Biochemist: The binder covers a surface of loops and helix on rhodanese, a thiosulfate sulfurtransferase from Enterobacteriaceae.

The target sequence is: MSTSFFVAADWLAEHIDDPEIQIIDARMAPAGQEALRDMAAEYRAGHVPNALFFDIEALSDHTSPLPHMMPRAEAFAVAMRELGVCSDKHLVVYDEGNLFSAPRAWWMLRTFGVEKVSILAGGLEGWRRDELPLEQGMPEVAEGEFDVRFDPQQIKRLTDVLLVSHEGSAQIVDARPAARFNGQADEPRPGLRRGHIPAR

The starting minibinder, 88 residues long, is: MKLKKKVTEAMLSSNGTALIELANGSALFIQVAPSEDFEPANYEATIDEDGEISIINVDDGKPLSEKTYKKAKKLFKKILKKFGLLED

Structure prediction before any mutation:
Amino acid sequence: MSTSFFVAADWLAEHIDDPEIQIIDARMAPAGQEALRDMAAEYRAGHVPNALFFDIEALSDHTSPLPHMMPRAEAFAVAMRELGVCSDKHLVVYDEGNLFSAPRAWWMLRTFGVEKVSILAGGLEGWRRDELPLEQGMPEVAEGEFDVRFDPQQIKRLTDVLLVSHEGSAQIVDARPAARFNGQADEPRPGLRRGHIPAR
Amino acid sequence: MKLKKKVTEAMLSSNGTALIELANGSALFIQVAPSEDFEPANYEATIDEDGEISIINVDDGKPLSEKTYKKAKKLFKKILKKFGLLED
Repeated sequence: MSTSFFVAADWLAEHIDDPEIQIIDARMAPAGQEALRDMAAEYRAGHVPNALFFDIEALSDHTSPLPHMMPRAEAFAVAMRELGVCSDKHLVVYDEGNLFSAPRAWWMLRTFGVEKVSILAGGLEGWRRDELPLEQGMPEVAEGEFDVRFDPQQIKRLTDVLLVSHEGSAQIVDARPAARFNGQADEPRPGLRRGHIPAR
Repeated sequence: MKLKKKVTEAMLSSNGTALIELANGSALFIQVAPSEDFEPANYEATIDEDGEISIINVDDGKPLSEKTYKKAKKLFKKILKKFGLLED
């Protein structure tokens, strides 16, 4: 396995039943279509064989002090175990193929200590184009063995990075949303200290 | 400009999403507005020990045209500089 971010669809198809690989459907409705799309229903209608539905919206914690509405580590671990995800396996995440949501799922898993995570190149669109098999419905899964390894100092360093401005526009991805403050007297939270922005 | 040796791999989507892998095993998740100057595609950059950047189109695995490569390389360098991952 390369250390690159991606695996090819034909490679994944050849390894579809490898017990050391788990496939993660991380499709998310595009901004502005959340009321029009039911991603769980789309998952049940067709997904990569053995894929588990990683519902980014359900996993998001709007009160979280962590960036991108990251859940608390304990809540993430419980959710992964219920989903059947094992932290010591090779997790392959996908979205439609536009990389709208798979990179966030990849990052969440890496942040909470999964060492081997890849993204399916081309996503579900590419999988369909190659005429590879799809599965319907919800799998019955055993409870996963998911052990979170989370370093708040590591995530703090990542969340102090400012957005790149390039011609046209830039969006600031600030790791210190209102949820980090959350009304508790404790200003610093794990992963957030006095806004460490690395000097160059 | 020189890359700091802590960056080993990066990906960039034309939708403005980037992941950057660091040598210590950590990764950055970056989201910017999509660029109209960027061909609709997904790119992966590999940075070797000498700081040489190679870039492929993830969707077909093929090398980029020289024109596209120059644009993608410029964008990767711009992003890396803004996030303190390039020297100077």

Structural biologist: That surface includes the target's F5 and F6, its loop from G97 to F100, and a helix bearing P103, W106, W107 and R110. All structures and outcomes here are computed predictions, with nothing measured.

Biochemist: Is the binder substitution L19D expected to enhance or reduce affinity?

Structural biologist: It is expected to reduce it greatly. L19, on the binder's second strand, rests against the target's F5, P103 and W106, and with aspartate no reliable binding arrangement emerges. Burying a charge among those nonpolar rings is probably too costly.

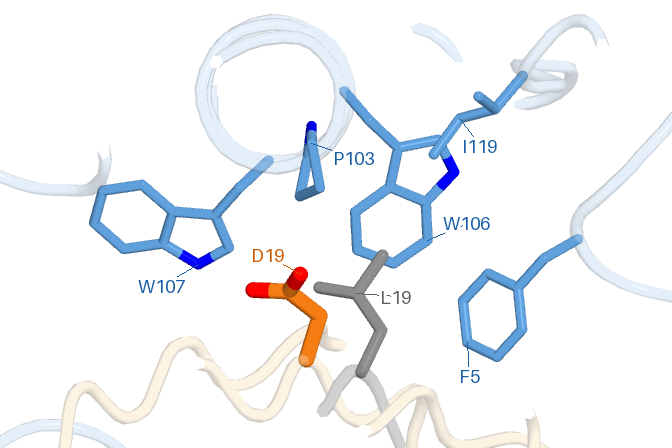
Binder substitution L19D, with the old side chain gray, the new one orange, and target residues including F5, P103 and W106 blue. Dashes in these pictures mark polar contacts in a single prediction; the text goes by what most predictions agree on, which may be fewer bonds.

Biochemist: In what direction, if any, would S35Q move binding?

Structural biologist: Predicted binding stays about level, so the starting design remains the best design so far. Neither side chain makes lasting target contact from this loop, although the binder shifts and trades some contacts around the target's T3 and S4.

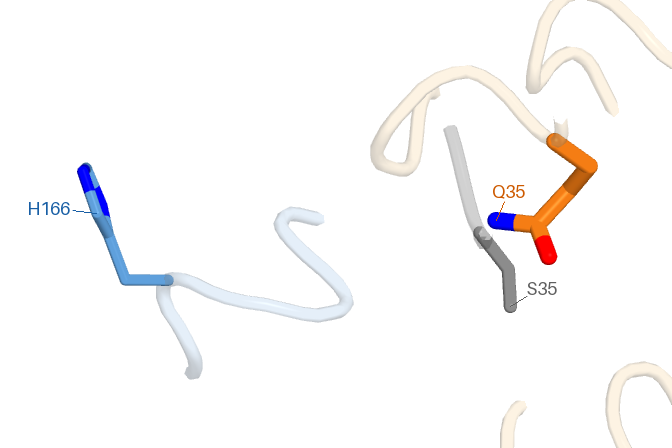
S35Q, shown with target residue H166.

Biochemist: Is binding lost with L19I?

Structural biologist: Yes, predicted binding declines steeply. Leucine's contacts with the target's F5, P103 and W106 give way to an uncertain placement. Since isoleucine fares badly as well as aspartate, the site seems to need leucine's shape along with its hydrophobicity.

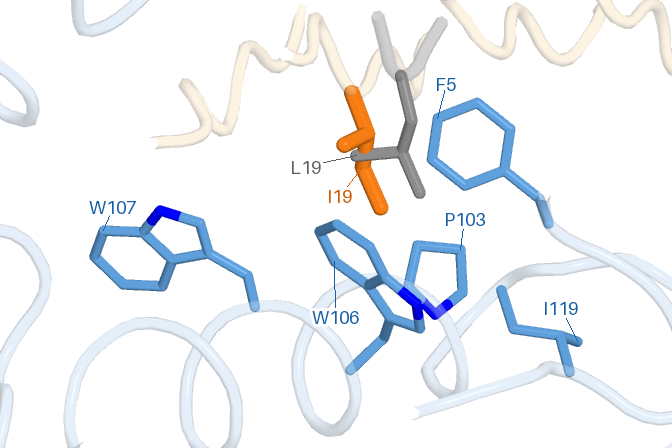
L19I, with target residues including F5, P103 and W106.

Biochemist: Should I expect S13I to boost binding?

Structural biologist: No, expect a large decline. S13, on the binder's first strand, hydrogen-bonds to the target's N98 backbone and touches its L99. The mutant has no convincing docked position, perhaps because isoleucine removes the hydroxyl and crowds that loop.

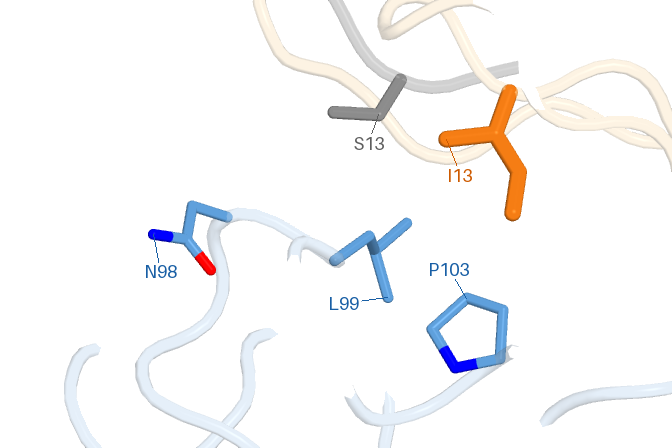
S13I, with target residues N98, L99 and P103.

Biochemist: Does M11I lose or gain affinity relative to the best design so far?

Structural biologist: It loses a great deal of predicted affinity. From the first strand, methionine spans the target's F5, F6, L99 and P103. Isoleucine keeps only the phenylalanines, and the binder shifts. The shorter, branched side chain apparently cannot bridge the patch.

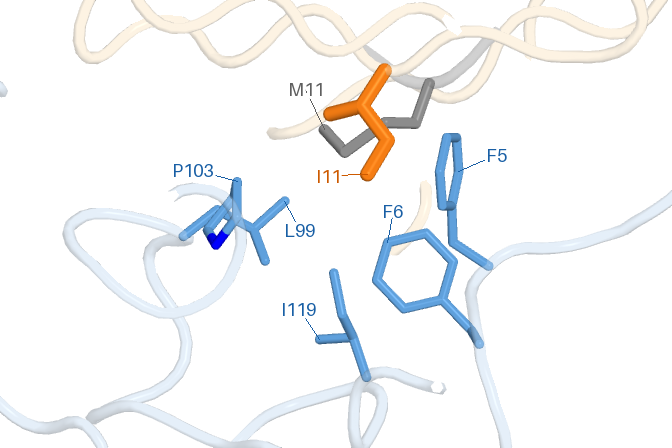
M11I, with target residues including F5, F6, L99 and P103.

Biochemist: Judge the A27Y mutant: does binding drop?

Structural biologist: Yes, modelled binding drops. This third-strand alanine touches the target's W106, and its backbone hydrogen-bonds to the target's W107. Tyrosine contacts the target's W106 and R110, but that bond disappears, as do the links from binder E21 and G25 to R110. The ring probably pushes the strand out of place.

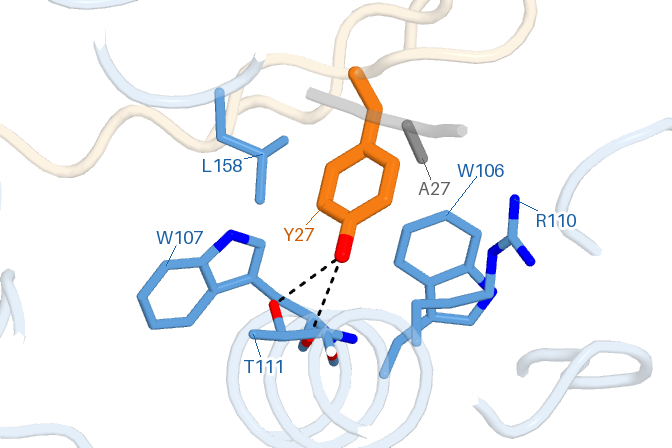
A27Y, with target residues including W106, W107 and R110.

Biochemist: Is G25L expected to be affinity-enhancing or affinity-reducing?

Structural biologist: Expected to be strongly reducing. The backbone of this third-strand glycine hydrogen-bonds to the target's R110, whereas the mutant cannot be placed reliably. Leucine may clash, or disfavor a backbone conformation that glycine allows.

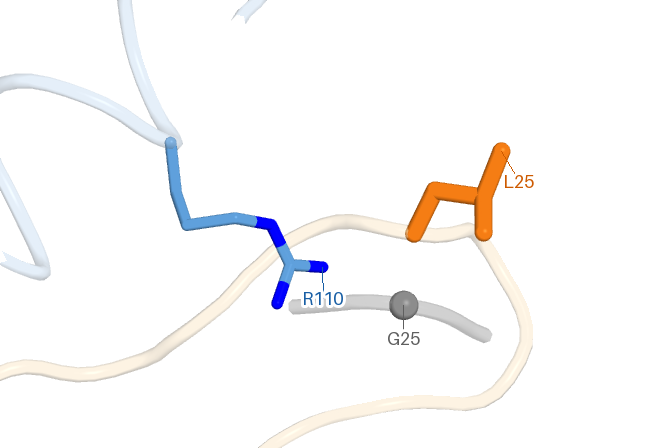
G25L, with target residue R110.

Biochemist: Which way, if any, would A10Q move binding?

Structural biologist: Sharply downward in the prediction, leaving no well-defined complex. This first-strand alanine only grazes the target's F5, so its contacts don't explain the result.

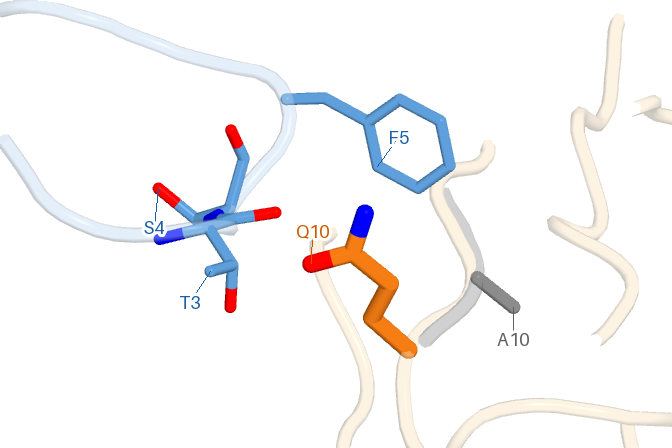
The A10Q mutant laid onto the earlier design's pose, with target residues T3, S4 and F5.

Biochemist: Is binding lost with I20N?

Structural biologist: Yes, computed binding declines severely, and the docking becomes uncertain. This second-strand isoleucine merely brushes the target's F5, too little to account for that. A polar replacement might weaken the binder's own core.

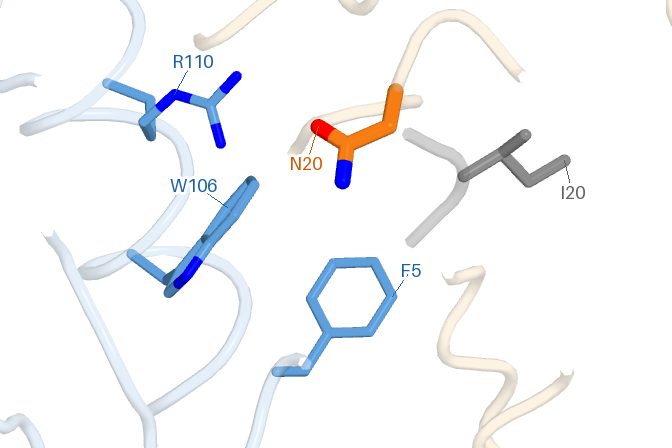
The I20N mutant laid onto the earlier design's pose, with target residues F5, W106 and R110.

Biochemist: Should I expect a boost from F29R?

Structural biologist: No, expect a steep decline. F29, on the binder's third strand, nestles among the target's H68, P103, R104 and W107. Arginine yields no dependable complex, plausibly because it removes the ring and brings positive charge near the target's R104.

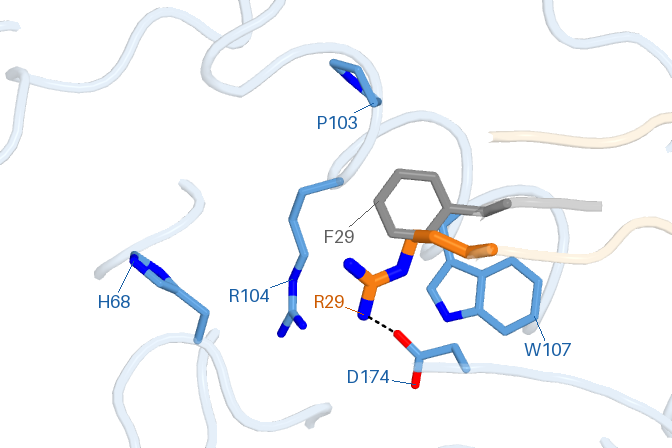
F29R, with target residues including H68, P103, R104 and W107.

Biochemist: Does the F83R mutant gain or lose affinity?

Structural biologist: It is predicted to lose affinity. F83, on the binder's helix, lies against the target's V161, L162 and V164. Arginine only skims the target's D160, and binder L28 leaves target L158 as the binder shifts. A charged group seems poorly suited to this greasy patch.

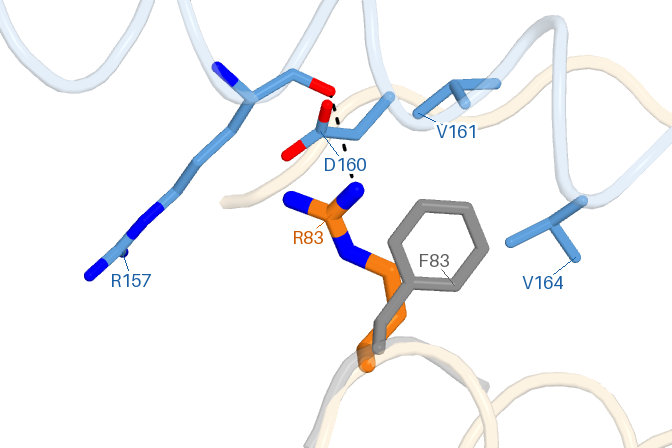
F83R, with the old binder laid onto the new pose and target residues R157, D160, V161 and V164.

Biochemist: Judge N42L: does binding drop?

Structural biologist: Yes, predicted binding drops. Both side chains reach the target's L99 from a binder loop, but only asparagine hydrogen-bonds to the target's G97 backbone. Added hydrophobicity apparently does not repay the lost bond.

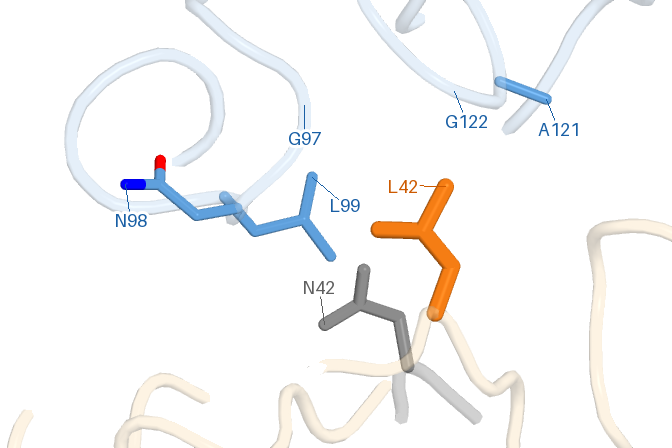
N42L, with target residues including G97, N98 and L99.

Biochemist: Is F29V expected to enhance or reduce affinity?

Structural biologist: It is expected to reduce it greatly. Valine is probably too small to replace the ring against the target's H68, P103, R104 and W107, and no clear binding mode remains. Together with F29R, this suggests a need for a large nonpolar side chain.

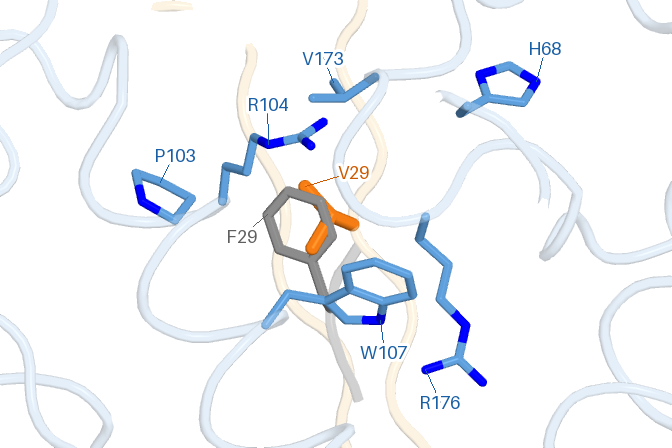
F29V, with target residues including H68, P103, R104 and W107.

Biochemist: In what direction, if any, would N15S move binding?

Structural biologist: Upward, by prediction, making this the best design so far. Serine keeps this binder loop's hydrogen bonds to the target backbone at N98 and L99, and adds contact with the target's F100 as the binder shifts. The smaller polar side chain may let the loops fit more closely.

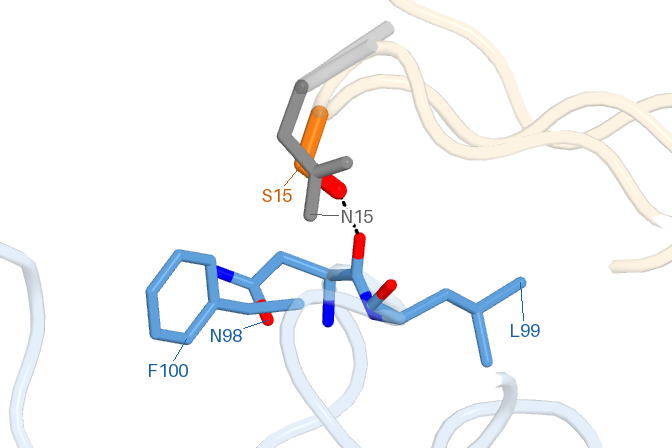
N15S, with target residues N98, L99 and F100.

Biochemist: With N15S carried forward, is binding lost with S14N?

Structural biologist: No, predicted binding is about preserved, and the substitution is not kept. Either loop residue makes only glancing contact with the target's N98, so there seems little to gain or lose.

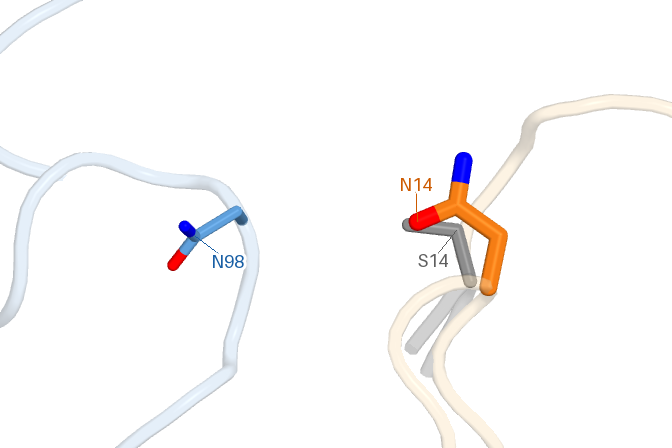
S14N, with the old binder laid onto the new pose and target residue N98.

Biochemist: Should I expect S15F to boost binding?

Structural biologist: No, expect a decline, so serine stays. Phenylalanine leans on the target's N98 and F100 but forfeits the hydrogen bonds to that loop's backbone. Asparagine and serine both make them, which suggests this position favors hydrogen bonding, ideally from a small side chain.

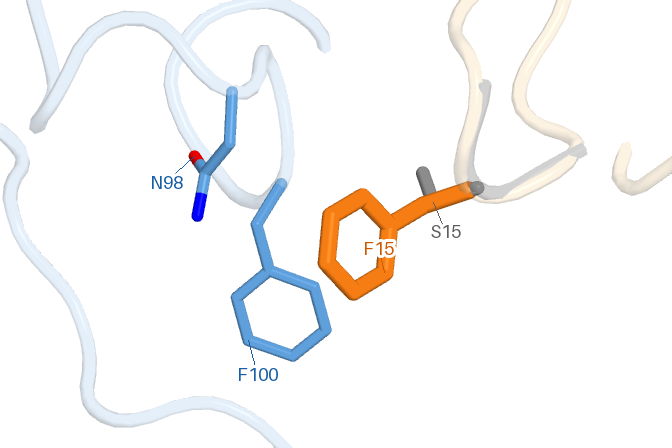
S15F, with the old binder laid onto the new pose and target residues N98 and F100.

Biochemist: Does T17I lose or gain affinity relative to the best design so far?

Structural biologist: It gains predicted affinity and is kept alongside N15S. This second-strand position touches the target's P103 before and after, though the binder shifts. Replacing threonine's hydroxyl with hydrocarbon probably suits the proline ring while preserving the branching that strands favor.

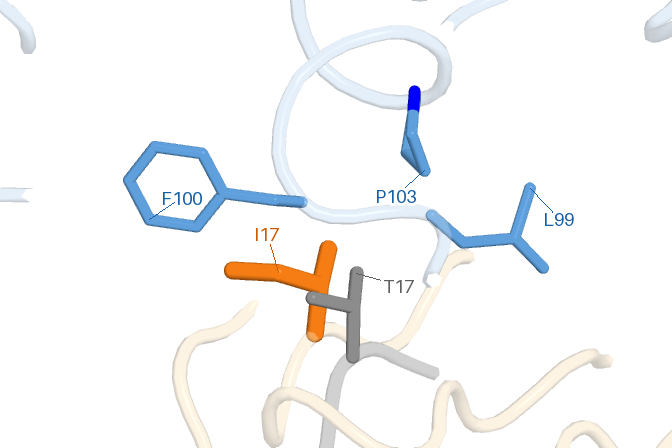
T17I, with target residues L99, F100 and P103.

Biochemist: Which design is best overall?

Structural biologist: The one combining N15S and T17I, which has a confidently modelled interface and is predicted to bind far better than the start.

Its sequence is: MKLKKKVTEAMLSSSGIALIELANGSALFIQVAPSEDFEPANYEATIDEDGEISIINVDDGKPLSEKTYKKAKKLFKKILKKFGLLED

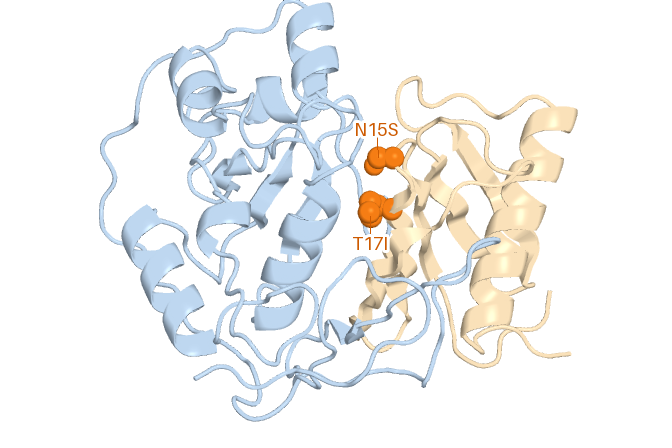
The whole final complex, with the target pale blue, the binder pale orange, and the side chains from N15S and T17I as orange spheres.

Biochemist: What does this target want from a binder?

Structural biologist: The predictions favor a closely fitted hydrophobic sheet face. The binder's flexible M11 and its L19 cover the target's F5 and P103, with binder I17 also on that proline and aromatic F29 against target H68 and W107. The binder's F83 covers a separate nonpolar patch around target V164.

Around these, they favor polar contacts: binder S13, S15 and N42 bonding to the target's backbone from G97 to L99, and binder E21 and the G25 backbone holding target R110. Binder positions 25 and 27 are best kept small, and A10 and I20 retained despite their scant contact. The predictions disfavor charge on the nonpolar patches, isoleucine at binder positions 11 and 19, valine at 29, and hydrophobic replacements for side chains that hydrogen-bond to the target's loop.